# A helical minibinder against a Proteus outer membrane barrel

The target was an outer membrane beta-barrel protein from Proteus. Its binding site lay across several neighbouring strands, on a largely hydrophobic surface with a cluster of polar and positively charged residues at one end. No binding was measured, and all structures and outcomes described here were computed.

Target sequence, which may cover only part of the protein: MLFTLLFTSFTYAKSDRPLYSIGYAYIKVKDLPTANGINMRIQALPAANKKISIQLAGTLSNQSLSDNGRLRYVSIALGPAYALTSFIDLYATIGASGISYQTKENINKDNSSKSVSWGTGITFTSPQNITLTLGYEGSYFKMAGKSYPSYALISNIGYRF

Starting binder sequence: DEEEIMRLMMQMIQTFFRIFSKVMKLVNGDLDDEEAKKIIKEIGELVKKLPNLADQLFDAMDN

Co-folded model of the target and the binder:
Amino acid sequence: MLFTLLFTSFTYAKSDRPLYSIGYAYIKVKDLPTANGINMRIQALPAANKKISIQLAGTLSNQSLSDNGRLRYVSIALGPAYALTSFIDLYATIGASGISYQTKENINKDNSSKSVSWGTGITFTSPQNITLTLGYEGSYFKMAGKSYPSYALISNIGYRF
Amino acid sequence: DEEEIMRLMMQMIQTFFRIFSKVMKLVNGDLDDEEAKKIIKEIGELVKKLPNLADQLFDAMDN
Repeated sequence: MLFTLLFTSFTYAKSDRPLYSIGYAYIKVKDLPTANGINMRIQALPAANKKISIQLAGTLSNQSLSDNGRLRYVSIALGPAYALTSFIDLYATIGASGISYQTKENINKDNSSKSVSWGTGITFTSPQNITLTLGYEGSYFKMAGKSYPSYALISNIGYRF
Repeated sequence: DEEEIMRLMMQMIQTFFRIFSKVMKLVNGDLDDEEAKKIIKEIGELVKKLPNLADQLFDAMDN
């Protein structure tokens, strides 16, 4: 049932050359510990023979810290991808991100923030339609009047149908 | 519990795919104004589900 629903949801949209990728996000927020996460991307042309695709990306991290603390990060972003060549796409996205930072001593404090998120990167497609995406995702969080700029480095492997 | 984590992960993935499917439907341009407004509203409702699912998933992973 669930797999059927996933396939059905995907096949309802008229699209060409859909690309699915999943991979690793290295997340660094200023003055906070690093976090490891997962990135997922979907991309497709809205009509055949166009060079501009639409891409949706999501990032998740739930990182345990050494002092029983926890750092959580989530993002979603949407934007165009341009086919520079038959094997290279460039993309730019905009969206929203959220962060939550908790320590044992601050478990009841609201140490969270939301930000506009932006991203950019490059997707390489092999002759076998295997893809590699290397990218960047940025945010600018504010908590308690202090700025916490952040970035995520994205490494995804995927497939272009 | 592992079953709960898997269920929540599948729900998040399903929601992510549904958002993309509706965005592509909107971008393909075969909709009149009323249909487009309906799809935009549905996308907004789906996007609103993601923070709640993420909170549930993270809580399940921490227990």

The 63-residue binder met the barrel with two helices. On helix 1, F16 and F20 covered a patch around target I42 and L56, while M24 and V27 rested against target P46 and I54. On helix 2, F58, D59 and D62 engaged the polar cluster of target N62, R70 and R72. Each variant was made from the best design so far, called the template, and compared with it.

## The helix 1 face and its edges

The first variant changed S to Q at position 21 on helix 1, and predicted binding was essentially unchanged. Serine had only grazed target S9 and A13. The longer glutamine lay against target S9 and Y12, and binder K25 gained a hydrogen bond to that tyrosine. These additions near the target's N-terminus brought no clear benefit, so the starting design remained the template.

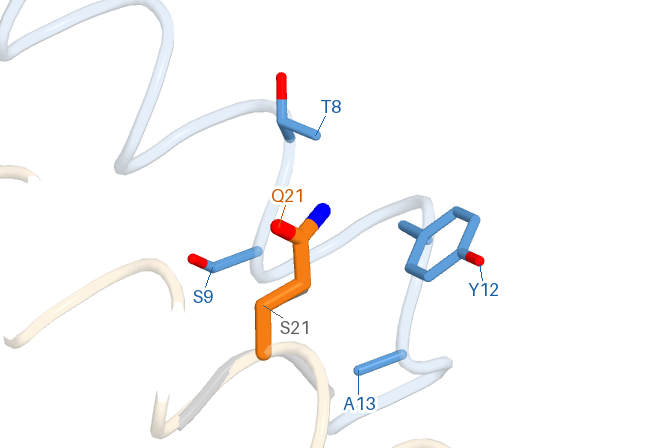
S to Q at binder position 21, with the old side chain in gray, the new one in orange, and target T8, S9, Y12 and A13 in blue. Only one of the repeated predictions is pictured each time, with dashes for its possible hydrogen bonds; the text counts only contacts that most of the models share.

F to M at position 17, one helical turn away, came out level in the prediction and was not kept. Phenylalanine had touched target Y20, M40 and I42, of which methionine retained only Y20. Binder I13 now met target M40, which may have offset part of the loss.

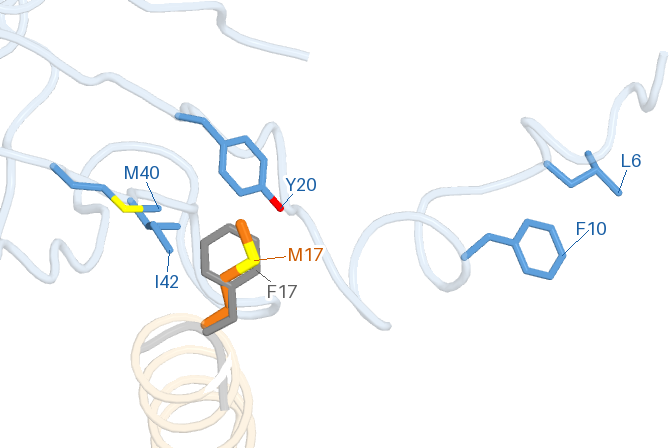
F to M at binder position 17, with target L6, F10, Y20, M40 and I42.

Combining S to T at position 21 with F to S at position 58 on helix 2 was predicted to impair binding severely, and the pair was discarded. F58 had lain across target S61, N62 and R72, whereas the variant could not be placed reliably on the barrel. Loss of the large ring seemed a likelier cause than the conservative change at peripheral position 21, although neither mutation was tested alone.

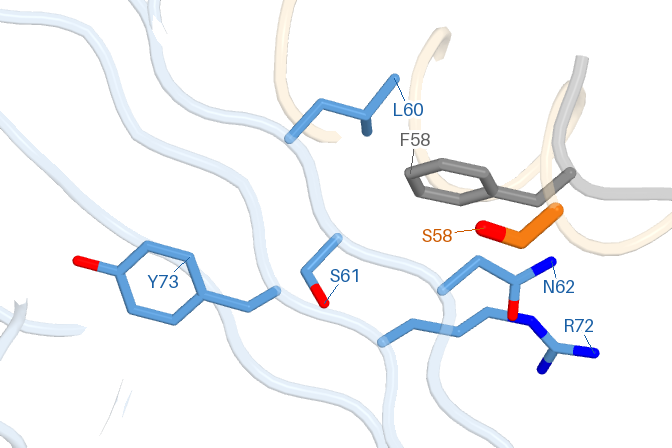
F to S at binder position 58, with target L60, S61, N62, R72 and Y73.

With S to M at position 21, the prediction hardly moved, and the template stood. Methionine reached target T8 and Y12, and binder M10, Q14 and F17 added contacts near the target's N-terminus, while binder N28 lost its hydrogen bond to the backbone of target K14. As with glutamine, more contact with this segment appeared to count for little.

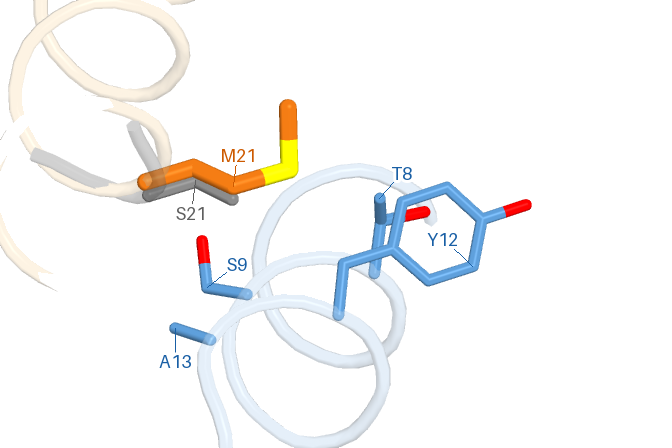
S to M at binder position 21, with target T8, S9, Y12 and A13.

M to D at position 24 came out far behind in the prediction and was dropped. Methionine had occupied a nonpolar patch formed by target A44, P46 and I54, and with aspartate no dependable complex emerged. Burying a carboxylate strips away its water, and this patch probably offered nothing to repay that cost.

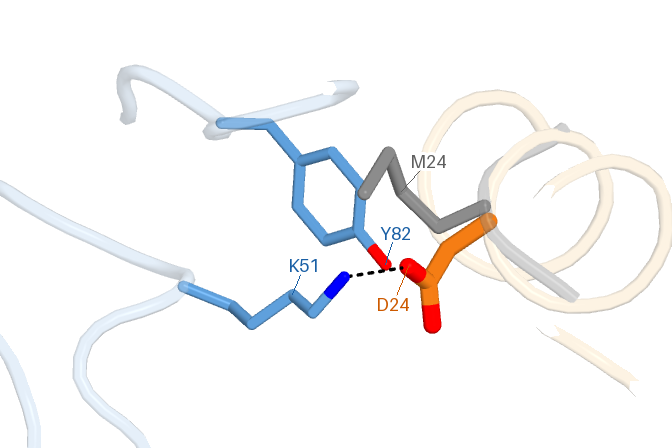
M to D at binder position 24, with the old binder overlaid on the new pose near target K51 and Y82.

A variant carrying I to L at position 13 and F to N at position 20 was predicted to impair binding greatly and was rejected. Its placement on the target was uncertain. I13 had only brushed target L6 and M40, but F20 had sat centrally among target I42, Q43, A44, I54 and L56. A small polar amide would fill that space poorly, making position 20 the more plausible cause, though the pairing left this unproven.

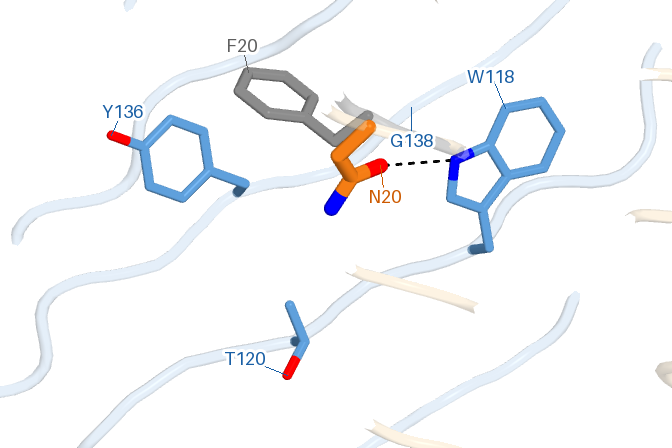
F to N at binder position 20, with the old binder overlaid on the new pose near target W118, T120, Y136 and G138.

## The helix 1 rim and the central strands

N to R at position 28 together with L to W at position 50 was predicted to improve binding greatly, and this variant became the template. At the end of helix 1, arginine exchanged the hydrogen bond to target K14 for a salt bridge with target D16 and a hydrogen bond to the backbone of target P46. On helix 2, leucine had scarcely reached target I76, whereas tryptophan spread over target M40, L60, V74 and I76 and hydrogen-bonded to the backbone of target S75. Binder A54 and F58 also gained contacts nearby. Both the charge pairing and the broader hydrophobic cover could have contributed, and their shares were not separated.

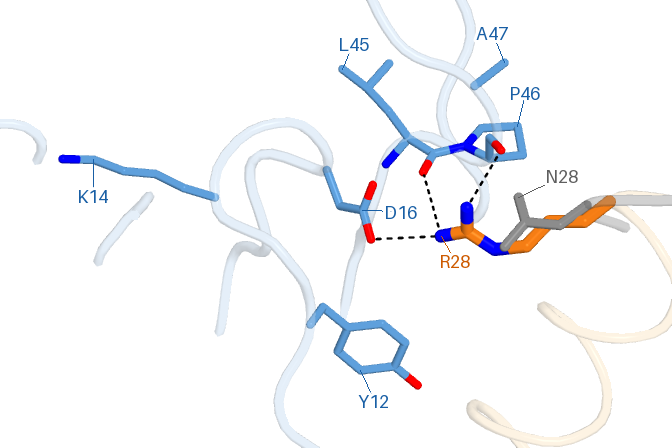
N to R at binder position 28, with target Y12, K14, D16, L45, P46 and A47.

On the new template, F to L at position 17 made no appreciable difference to predicted binding and was not adopted. The ring had contacted target F10, Y20 and I42, while leucine only skimmed the latter two. Binder F58 also lost its backbone hydrogen bond to target R72. Close packing at position 17 appeared dispensable.

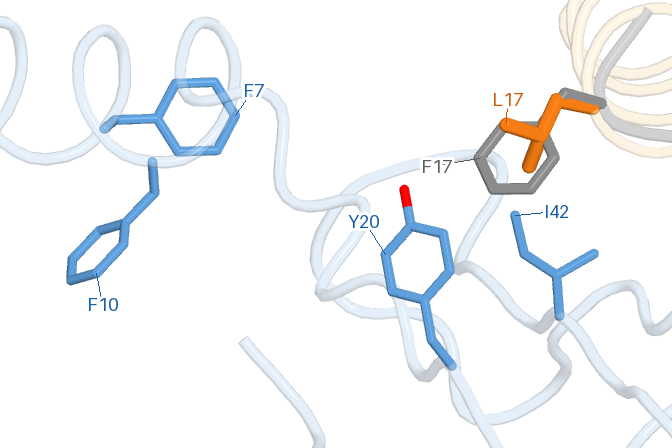
F to L at binder position 17, with target F7, F10, Y20 and I42.

S to Q at position 21, tried in this background, again came out even in the prediction. Glutamine settled against target F10, where serine had made only glancing contact with target Y12. The template kept its serine.

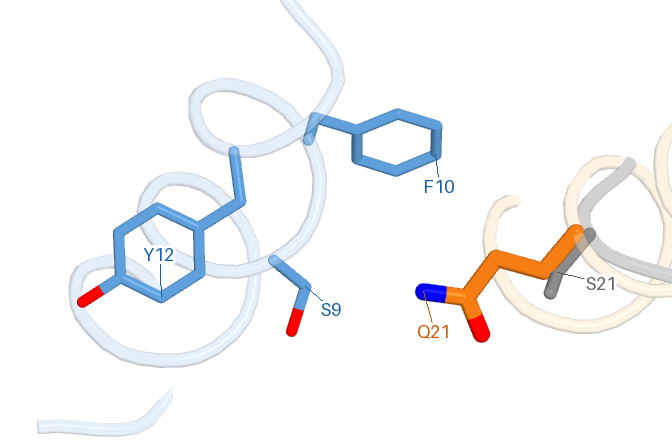
S to Q at binder position 21, with target S9, F10 and Y12.

## The polar cluster at the end of helix 2

F to Q at position 58 with D to N at position 62 fell far behind in the prediction and was set aside. No reliable binding geometry was found. In the template, F58 had covered target L60, S61, N62 and R72, and binder D62 had formed salt bridges with target R70 and R72. The variant removed both an aromatic surface and a negative charge, and either loss might have sufficed.

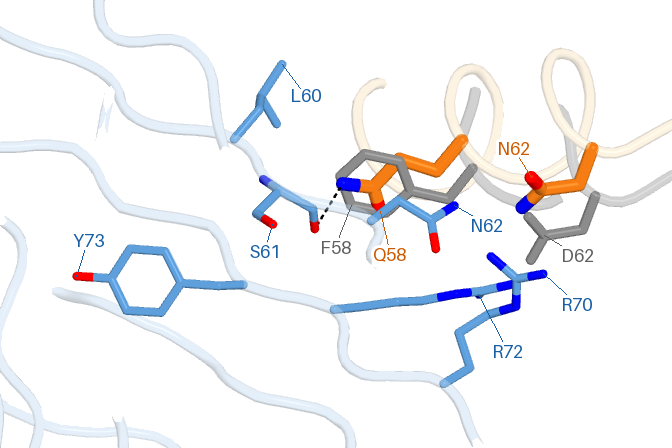
F to Q at binder position 58 and D to N at position 62, with target L60, S61, N62, R70 and R72.

R to V at position 28 plus F to V at position 58 was also predicted to impair binding severely and was not retained. The binder's position was again unresolved. Valine could neither reproduce the salt bridge to target D16 nor span the surface beneath F58. Hydrophobicity alone may have been insufficient at position 58, but the accompanying mutation prevented a firm conclusion.

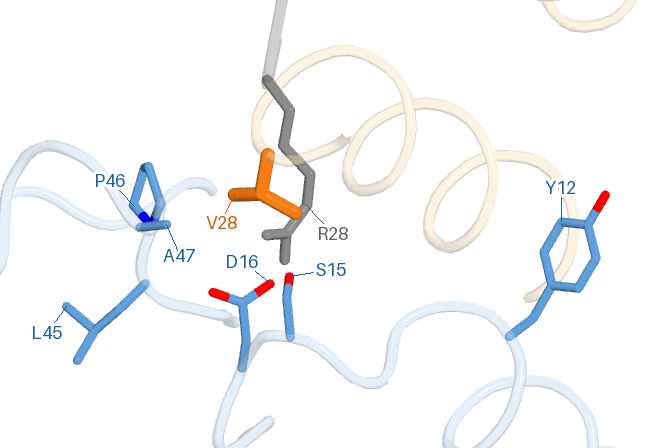
R to V at binder position 28, with target Y12, S15, D16, L45, P46 and A47.

The single mutation D to T at position 62 came out far behind in the prediction, so aspartate stayed. Threonine made a hydrogen bond to target R72 but lost the salt bridges to target R70 and R72 and the hydrogen bond to target N62. This variant isolated the position and suggested that the paired arginines favored a negatively charged partner over a merely polar one.

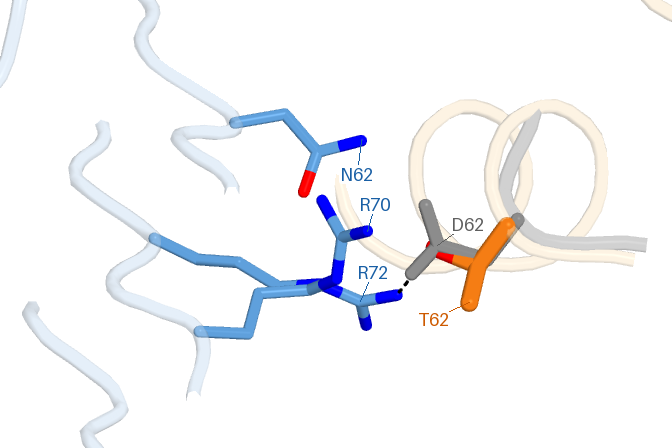
D to T at binder position 62, with target N62, R70 and R72.

## The middle of helix 2

P to F at position 51 was predicted to improve binding and was carried into the template. Proline had made little contact beyond a light touch on target V74. Phenylalanine covered target V74 and I76 and extended to A96 and S97 on the next strand, while binder W50 shifted from target L60 to G58. The gain probably reflected burial of more nonpolar surface, and removing a proline may also have steadied the helix.

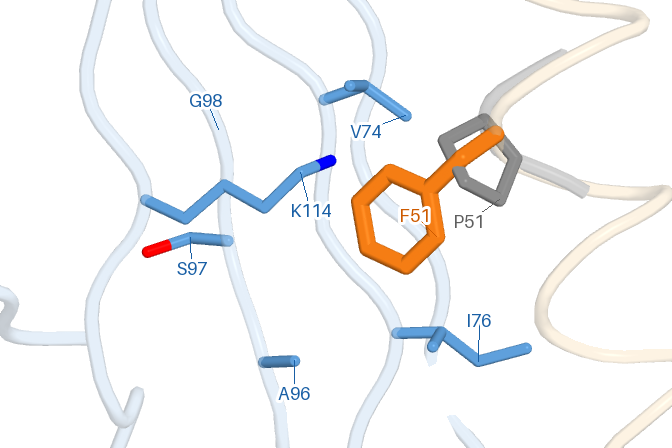
P to F at binder position 51, with target V74, I76, A96, S97 and G98.

Changing W to F at position 50 left predicted binding about the same, and tryptophan was retained. The smaller ring held on to target V74 and I76 but gave up target M40, G58 and the hydrogen bond to the S75 backbone. Binder I13 picked up target M40. In this background, an aromatic ring seemed sufficient without the indole's full reach or the hydrogen bond.

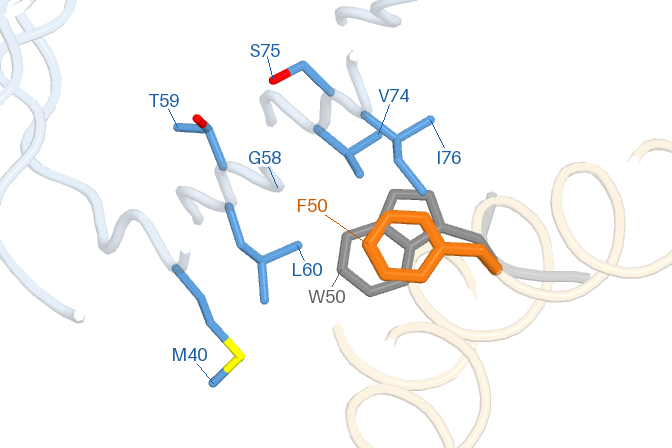
W to F at binder position 50, with target M40, G58, V74, S75 and I76.

F to E at position 17 combined with W to L at position 50 came out behind in the prediction and was dropped. Glutamate only grazed target Y20, and leucine retained just target I76. The binder shifted, losing the salt bridge from R28 to target D16 and the contacts of F20 with target Q55 and F51 with target A96. Reduced cover at position 50, a charge beside nonpolar residues at position 17, or both could have been responsible.

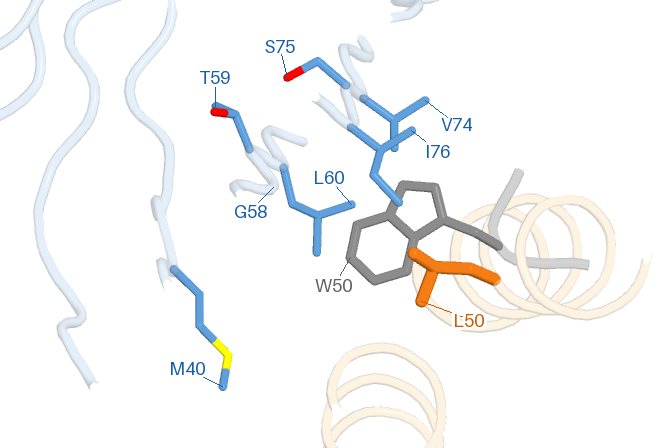
W to L at binder position 50, with target M40, G58, V74, S75 and I76.

## The hydrophobic stripe of helix 1 and the helix 2 tip

M to V at position 24 with M to I at position 61 was neutral in the prediction and was not carried forward. Valine kept target P46 but no longer reached A44 or I54, and position 61 stayed at the fringe of target N62. Binder R28 traded its salt bridge with target D16 for a hydrogen bond to the backbone of target K14. A smaller nonpolar residue thus appeared acceptable at position 24, and that salt bridge did not seem essential.

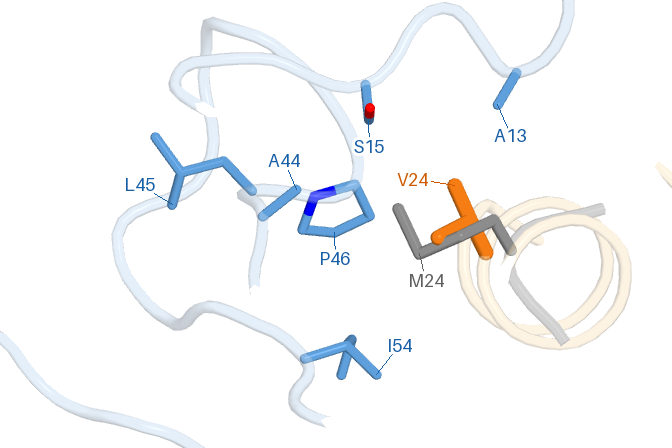
M to V at binder position 24, with target A44, L45, P46 and I54.

F to L at position 17, repeated on this template, again left the prediction steady and was not kept. Leucine touched target F10 in place of Y20 and I42, while binder F20 and S21 gained contacts with target Y12. This edge of the interface seemed able to rearrange at little cost.

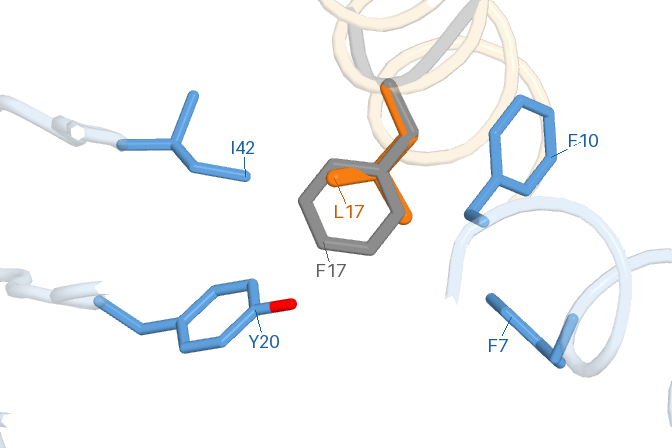
F to L at binder position 17, with target F7, F10, Y20 and I42.

Pairing F to W at position 16 with M to L at position 24 was predicted to impair binding, and the template stood. Tryptophan met the same target residues as phenylalanine (M40, R41, I42, L56 and A57), while leucine lost target A44. The salt bridge to target D16 and the hydrogen bond to target S75 also disappeared. Each of these losses had been tolerated in another variant, so the contacts gave no clear explanation, though crowding by the larger ring was possible.

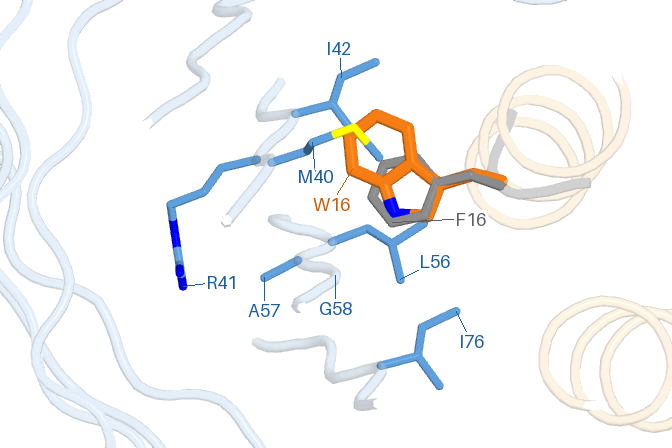
F to W at binder position 16, with target M40, R41, I42, L56 and A57.

D to G at position 55 with D to N at position 62 came out far behind in the prediction and was rejected. The binder adopted a different pose, in which its new asparagine hydrogen-bonded to target S112 instead of pairing with target R70 and R72. D55 had lightly touched target R72, and glycine made no consistent contact. The outcome fitted a need for negative charge at position 62, although glycine could also have loosened the helix.

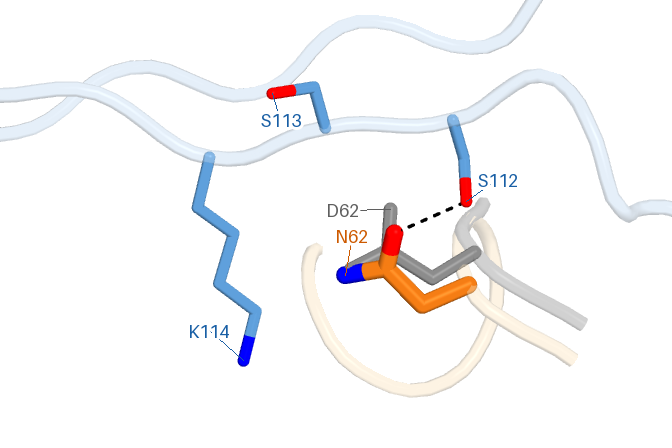
D to N at binder position 62, with the old binder overlaid on the new pose near target S112, S113 and K114.

## The interface as a whole

The best design carried N to R at position 28, L to W at position 50 and P to F at position 51. It came out far ahead of the starting binder in the prediction, with a confidently modelled interface.

Final binder sequence: DEEEIMRLMMQMIQTFFRIFSKVMKLVRGDLDDEEAKKIIKEIGELVKKWFNLADQLFDAMDN

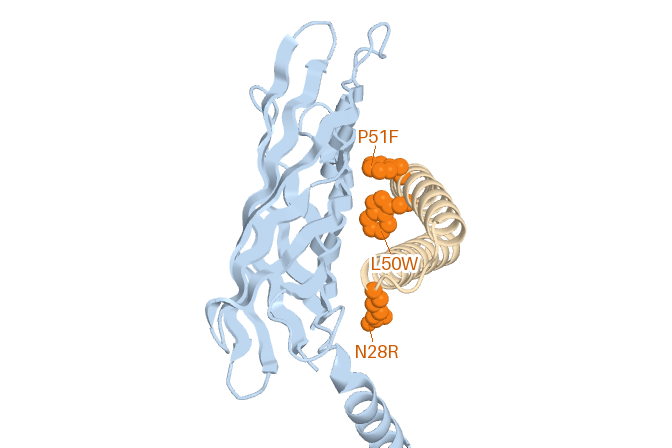
The final complex, with the target in pale blue, the binder in pale orange and the side chains that differ from the start as orange spheres.

The predictions favored broad hydrophobic cover of the strands, with complementary charge at the polar end. On helix 1, that meant phenylalanines at positions 16 and 20 over target I42 and L56, and a nonpolar residue at position 24 beside target P46. On helix 2, it meant aromatic rings at positions 50 and 51 over target V74 and I76, phenylalanine at position 58, and aspartate at position 62 facing target R70 and R72. Arginine at position 28 belonged to the largest gain, though its own contribution was unresolved. Positions 17 and 21 accepted several substitutions without benefit.

The clearest things to avoid, according to the predictions, were an acidic residue at position 24 and loss of the charge at position 62. Paired mutations also argued, less directly, against enlarging F16, making F20 polar, or replacing the ring at position 58 with a smaller side chain.